# Minibinder variants against a Micromonospora PH domain-containing protein

The target was a PH domain-containing protein from Micromonospora.

Target sequence: MRATNPTTRNRWLASLSVAAATVAGLAVPQQAQAAAGDVSYVLNHTNVRVCGSVRQIQCPDGLGANGVKGSVVGDQWDRTWCWRDGEWAGEPSTNRWFKITANTTAGWKTGWVSAAQVPIQAFVPWCSSWN

Starting binder sequence: MEMDDDELEAIFKLLIKEVKKSGSIKSIIKVMRLFNKFSGYDKTDYYSKHRKAYKKLLKLMMEKFAKQQ

Modelled complex:
Amino acid sequence: MRATNPTTRNRWLASLSVAAATVAGLAVPQQAQAAAGDVSYVLNHTNVRVCGSVRQIQCPDGLGANGVKGSVVGDQWDRTWCWRDGEWAGEPSTNRWFKITANTTAGWKTGWVSAAQVPIQAFVPWCSSWN
Amino acid sequence: MEMDDDELEAIFKLLIKEVKKSGSIKSIIKVMRLFNKFSGYDKTDYYSKHRKAYKKLLKLMMEKFAKQQ
């Protein structure tokens, strides 16, 4: 018989957290509620990129950009969607990247950050693509 | 350096104790950066056998320090 799939349960909890984020003006911090169990702590100045590369690597739409959408403004807890392994970067070096939504120098952006810049990492599933 | 599964589980329990007593996210970040360096960063992924211990640690850190943005 089918075992309970942890991935399915986690997705239900994440959906519930997203619904809670629509309430404005309450004393409860929106990021904390929306991100219970699936936020990462991301360091100031972290570049949020188009894909998991400091150069263009495996960017499926072929944009060819330098790949930086913006730089994280202040240390912050950011909603984290998934991980995918790409180019090795950072110190200590890692090929792990996280897709996050972050407040950046260019406003709120969704994109990829090197795990080296993410000291507290959300527990999230694998992403099948960079998009 | 490689850690076996029992060592890693024991370290997660010690990290949980450290988070419970710490008053500062900054001190926890230093400890977590060190842990990530020695654990190889990807040992705690979604499908890891350590996922239960890691989720507990993550939940505790989030609940205690969520106001620090």

All structures and binding outcomes here were predicted by computation, not measured.

## 1. Leu58 to His

For binding to the target, Leu58 to His in binder helix 3 was predicted to be beneficial. Leucine had only grazed the target around Val39 and Ile120. In a shifted pose, histidine hydrogen-bonded to the Val39 backbone and rested against Ala122, suggesting that a polar side chain could make use of this exposed backbone. The variant became the current lead.

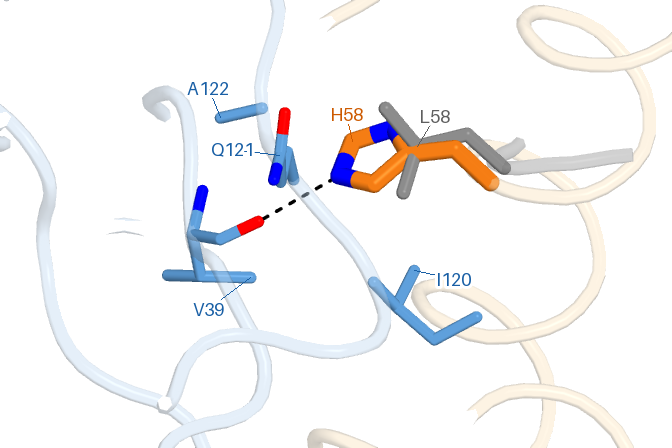
Leu58 to His near target Val39, Ile120, Gln121 and Ala122, with the old side chain gray, the new one orange and target residues blue. Only one of the repeated predictions is pictured each time, with dashes for its possible hydrogen bonds; the text counts only contacts that most of the models share.

## 2. Ile25 to Met, Tyr41 to Ser, His58 to Arg

The computed effect on binding of Ile25 to Met, Tyr41 to Ser and His58 to Arg was strongly unfavorable. Arg58 bonded to the backbone of target Gly37 instead of Val39. Met25 in helix 2 still met target Tyr41 and Trp77, while the binder's own residue 41, in a loop, stayed marginal. No single mutation could be blamed.

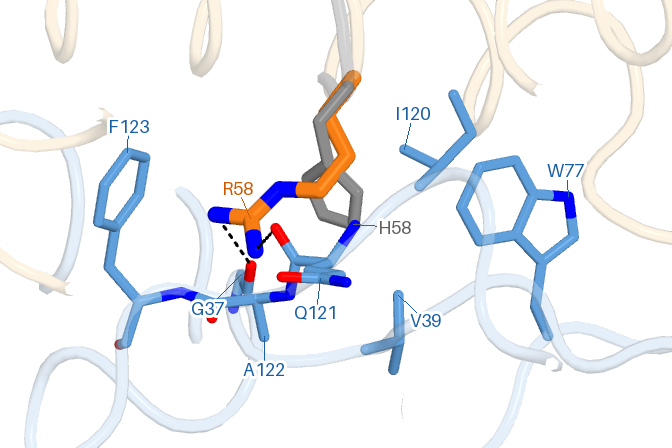
His58 to Arg near target Gly37, Val39, Ile120 and Ala122.

## 3. Ser24 to Ala, Gly40 to Glu, Ala66 to Arg

Ser24 to Ala, Gly40 to Glu and Ala66 to Arg yielded a binder predicted to grip far less firmly than the current lead. In the loops, Ala24 stayed off the target and Glu40 gained a hydrogen bond to target Thr94. Arg66 in helix 3 kept alanine's contact with target Trp77. These contacts did not explain the loss.

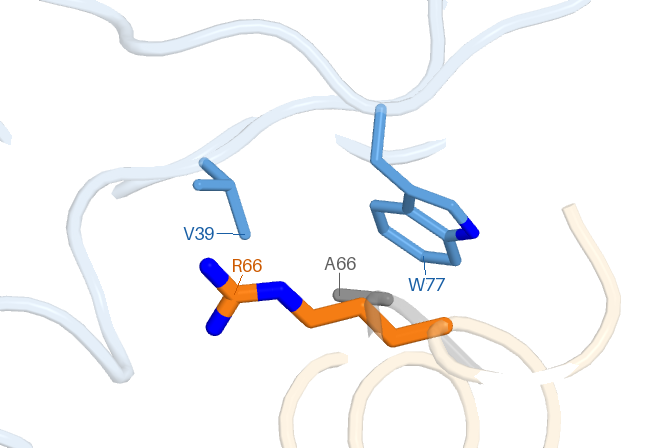
Ala66 to Arg beside target Val39 and Trp77.

## 4. Glu2 to Lys, Asn36 to Ala, Ala66 to Gly

For Glu2 to Lys, Asn36 to Ala and Ala66 to Gly, the model expected binding to fall. Binder residue 2 lay off the interface, and residue 36 in helix 2 only skimmed it in either form. Gly66 lost most of the packing against target Trp77. Removing a methyl group and loosening the helix may have contributed.

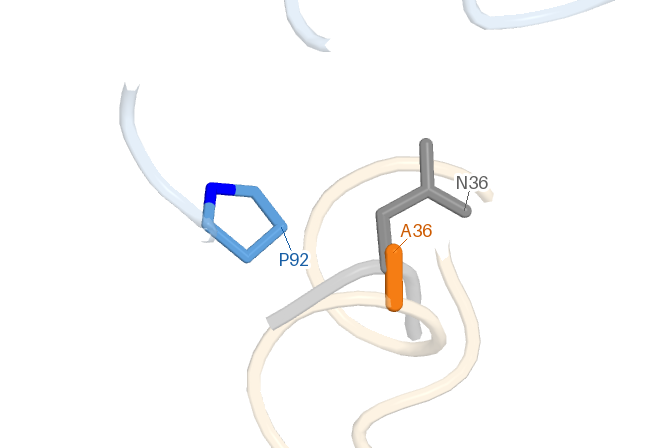
Asn36 to Ala near target Pro92.

## 5. Ile25 to Met, Val31 to Ile, Asp45 to Lys

Together, Ile25 to Met, Val31 to Ile and Asp45 to Lys were predicted to harm binding. Loop residue Asp45 had touched target Trp83 and formed a salt bridge with target Arg96. Lysine did neither, plausibly because arginine repels it. In helix 2, Met25 kept the same aromatic partners and residue 31 stayed off the target. The individual costs were not separated.

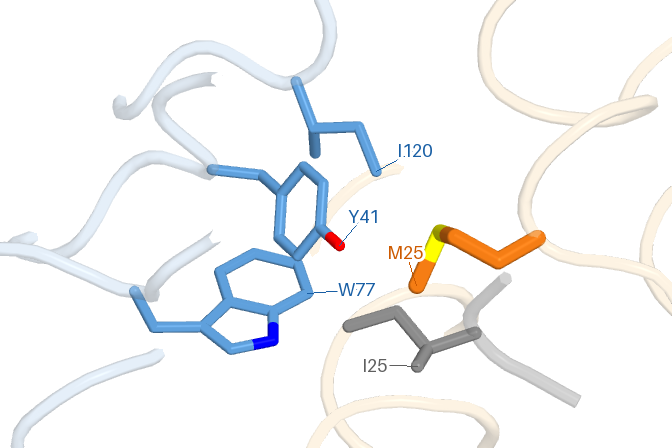
Ile25 to Met beside target Tyr41, Trp77 and Ile120.

## 6. Ile29 to Met, Arg33 to Met, Ser39 to Tyr

The predicted effect of Ile29 to Met, Arg33 to Met and Ser39 to Tyr, all in helix 2, was strongly unfavorable. Ile29 had sat against target Tyr41 and Pro119, Arg33 had brushed target Leu43 and Pro119, and Ser39 had lacked a lasting partner. The variant could not be placed reliably, so its contacts were unknown.

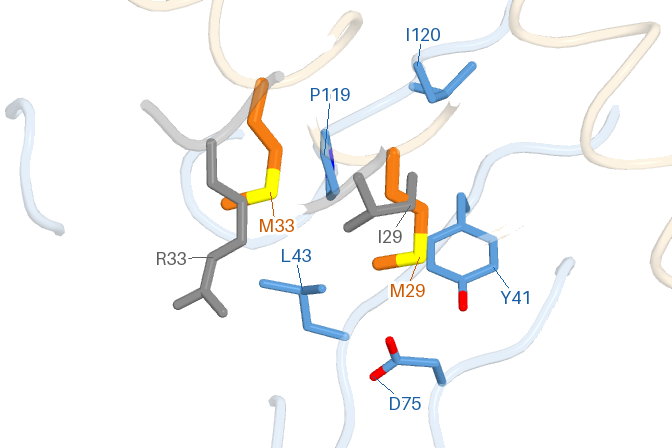
Ile29 to Met and Arg33 to Met, overlaid on the earlier pose near target Tyr41, Leu43 and Pro119.

## 7. Tyr46 to Phe, Lys64 to Arg, Phe65 to Leu

Tyr46 to Phe, Lys64 to Arg and Phe65 to Leu gave a much weaker modelled grip than the current lead. In helix 3, Leu65 lay against target Tyr41 and Trp77, where phenylalanine had only grazed Trp77. Binder residues 46 and 64 remained unengaged. The binder adopted a different pose, so the added contact may have belonged to a poorer overall fit.

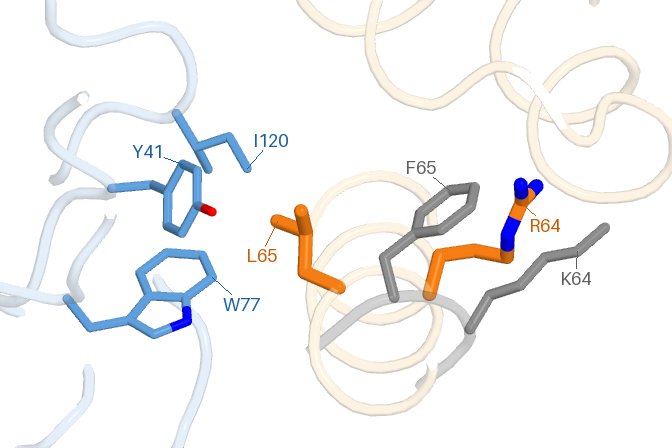
Phe65 to Leu and Lys64 to Arg, with target Tyr41, Trp77 and Ile120.

## 8. Tyr41 to Ser

For binder Tyr41 to Ser alone, the model expected binding to hold. Tyrosine had brushed target Gln121, whereas serine leaned on target Arg96 and bonded to it through its own backbone. Binder Tyr46 gained contacts with target Phe123, Val124 and Pro125. The ring at position 41 thus seemed dispensable, but the mutation was not carried forward.

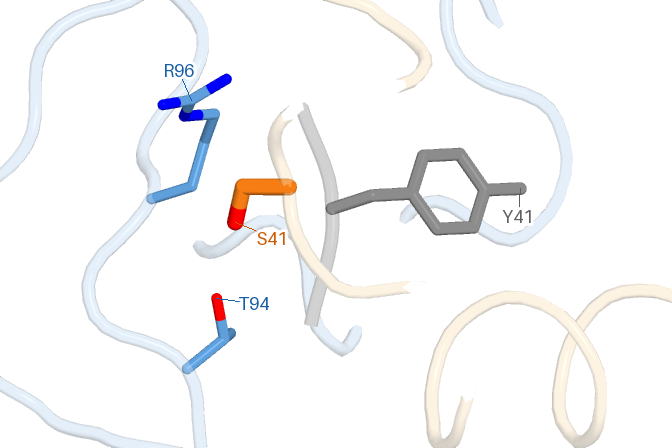
Binder Tyr41 to Ser near target Thr94 and Arg96.

## 9. Ile29 to Met, Met32 to Arg, Gln69 to Lys

For predicted binding, Ile29 to Met, Met32 to Arg and Gln69 to Lys were very harmful, and no dependable pose emerged. Met32 in helix 2 had covered target Ile120, and the terminal Gln69 had bonded to the backbone of target Trp77. A charge beside Ile120 may have been costly. Both variants carrying Met29 lacked a reliable pose, though neither isolated it.

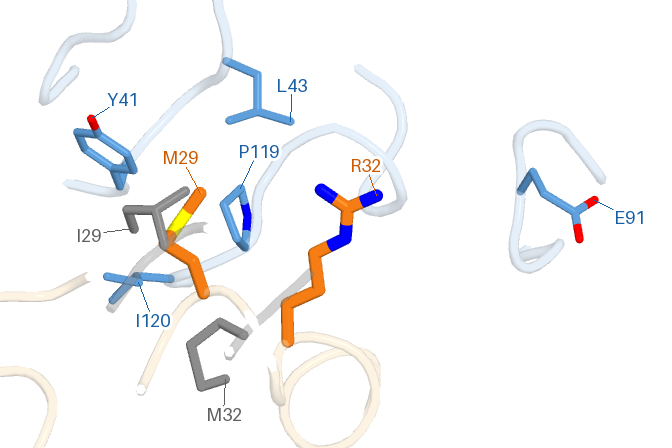
Ile29 to Met and Met32 to Arg, with target Tyr41, Pro119 and Ile120.

## 10. Lys37 to Gln, Ser39 to Tyr, Lys67 to Leu

The computed effect of Lys37 to Gln, Ser39 to Tyr and Lys67 to Leu on binding was unfavorable. In helix 2, residue 37 still rested on target Pro92 and residue 39 still had no partner. Residue 67 in helix 3 continued to skim target Gln33. These contacts offered no clear cause.

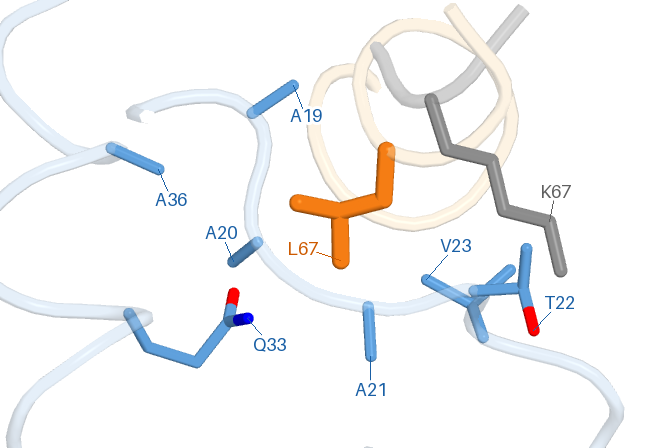
Lys67 to Leu near target Gln33 and Ala36.

## 11. Leu15 to Thr

Leu15 to Thr yielded a binder expected to grip far less firmly than the current lead. Neither side chain at this helix 1 position made lasting contact with the target. Threonine is smaller, more polar and less suited to helices, so it may have disturbed the fold supporting the binding face.

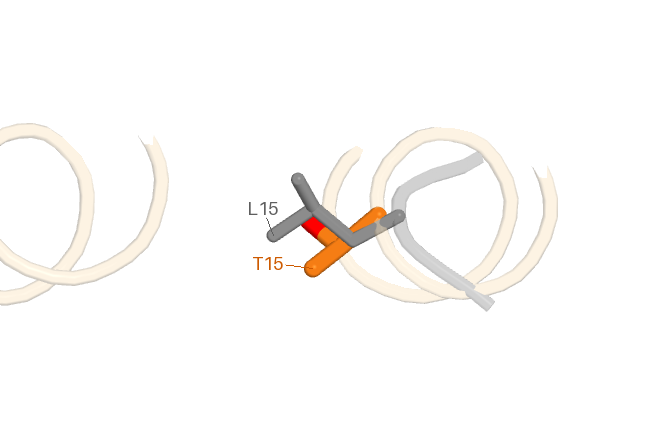
Leu15 to Thr, with no target residue near enough to show.

## 12. Phe38 to Lys, Met62 to Tyr, Gln68 to Asn

For Phe38 to Lys, Met62 to Tyr and Gln68 to Asn, the model expected binding to stay about level. Tyr62 in helix 3 kept methionine's contacts with target Val39 and Trp77 and added Ala36, suggesting room for a ring. Binder residue 38 lost a faint contact with target Trp12, and residue 68 remained unengaged. The current lead was retained.

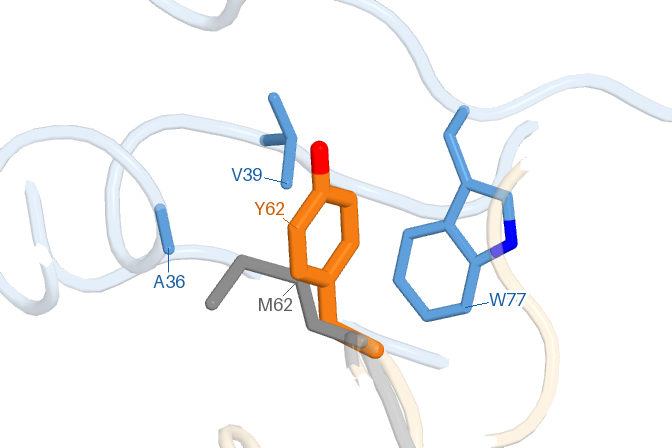
Met62 to Tyr beside target Ala36, Val39 and Trp77.

## 13. Lys55 to Glu, His58 to Arg, Met62 to Phe

Lys55 to Glu, His58 to Arg and Met62 to Phe, all in helix 3, were predicted to benefit binding greatly. Arg58 kept the hydrogen bond to the target's Val39 backbone, added a salt bridge with Asp38, and lay against Ile120 and Ala122. Phe62 presented a hydrophobic ring to target Val39 and Trp77. Glu55 stayed on target Phe123, although close to the like charge of Asp38.

Arg58 had lacked both the salt bridge and the Val39 bond in variant 2, so its value probably depended on the accompanying residues. No mutation could be credited alone, and all three passed into the current lead.

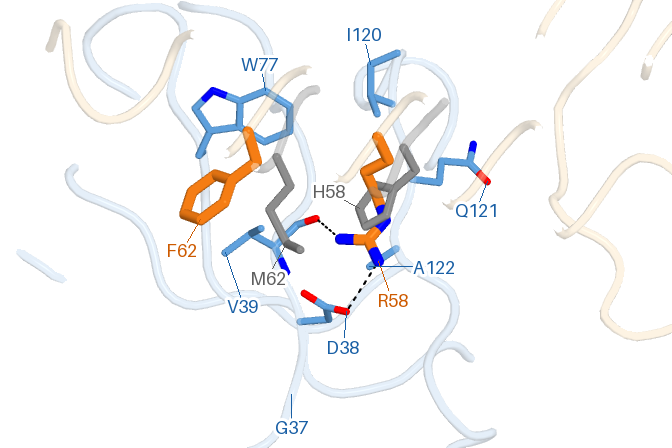
His58 to Arg and Met62 to Phe, with target Asp38, Val39, Trp77 and Ile120.

## 14. Ile25 to Met

The predicted effect of Ile25 to Met alone was unfavorable. Both side chains contacted target Tyr41 and Trp77, but the pose shifted. Branched isoleucine may fit these rings better than flexible methionine, which was consistent with the losses in variants 2 and 5.

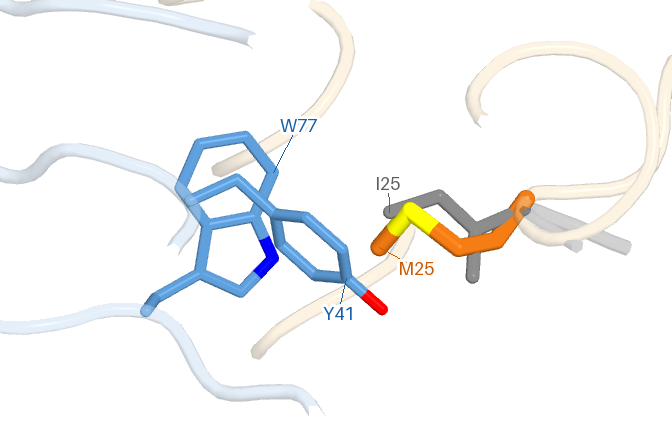
Ile25 to Met against target Tyr41 and Trp77.

## 15. Lys43 to Leu

Lys43 to Leu produced a weaker computed grip than the current lead. This loop lysine had hydrogen-bonded to target Asn95 and lain along Arg96 despite their shared charge. Leucine lost both contacts, and binder Met32 and Arg33 also lost packing. The polar attachment apparently outweighed the repulsion.

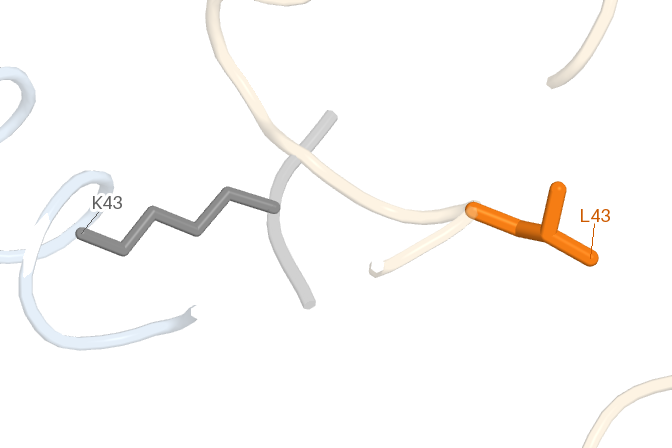
Lys43 to Leu, with no target residue close enough to draw.

## 16. Ile29 to Val

For Ile29 to Val, the model expected binding to fall. Valine, one carbon smaller, still met target Tyr41 and Pro119. As the pose shifted, binder Tyr54 lost its bond to the target's Pro119 backbone and its packing on Gln121. New polar contacts from binder Asn36 and Asp45 apparently did not compensate.

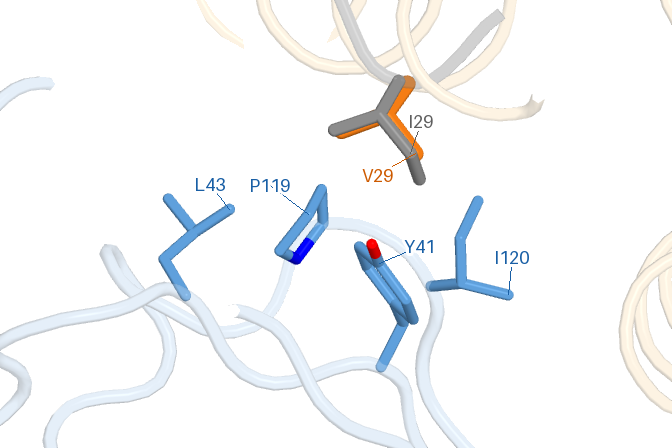
Ile29 to Val near target Tyr41, Leu43, Pro119 and Ile120.

## The final design and what the target favored

Variant 13 was the best overall, with predicted binding far better than the start. Its net mutations were Lys55 to Glu, Leu58 to Arg and Met62 to Phe.

Final binder sequence: MEMDDDELEAIFKLLIKEVKKSGSIKSIIKVMRLFNKFSGYDKTDYYSKHRKAYEKLRKLMFEKFAKQQ

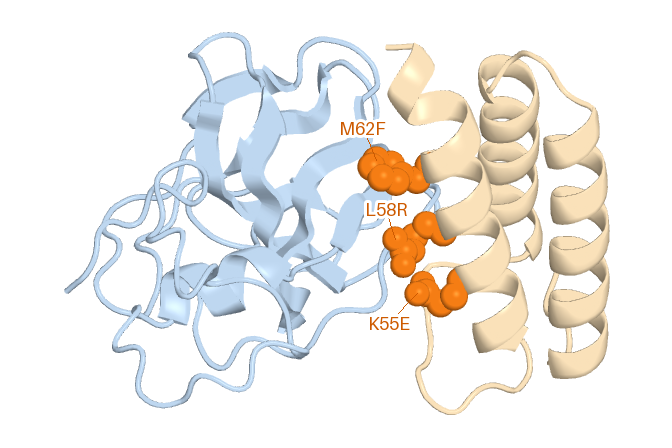
The final complex, with the target pale blue, the binder pale orange and side chains that differ from the start as orange spheres.

The predictions favored hydrophobic cover for target Val39, Tyr41, Trp77, Pro119 and Ile120, supplied by binder Ile25, Ile29, Met32, Met61, Phe62 and Ala66. At position 58 they favored a side chain that hydrogen-bonded to the target's Val39 backbone, best seen in an arginine that also reached Asp38 when accompanied by binder Glu55 and Phe62.

Polar groups completed the modelled interface. Binder Lys37 paired with target Glu91, loop residues Asp42, Lys43 and Thr44 bonded to target Thr94, Asn95 and Gln121, and binder Tyr54 bonded to the target backbone.

Single mutations argued against methionine at binder position 25, valine at 29, leucine at 43 and threonine at 15, even though the last lay outside the interface. Combined mutations cautioned less certainly against methionine at 29, a charge at 32, lysine at 45, and glycine or arginine at 66.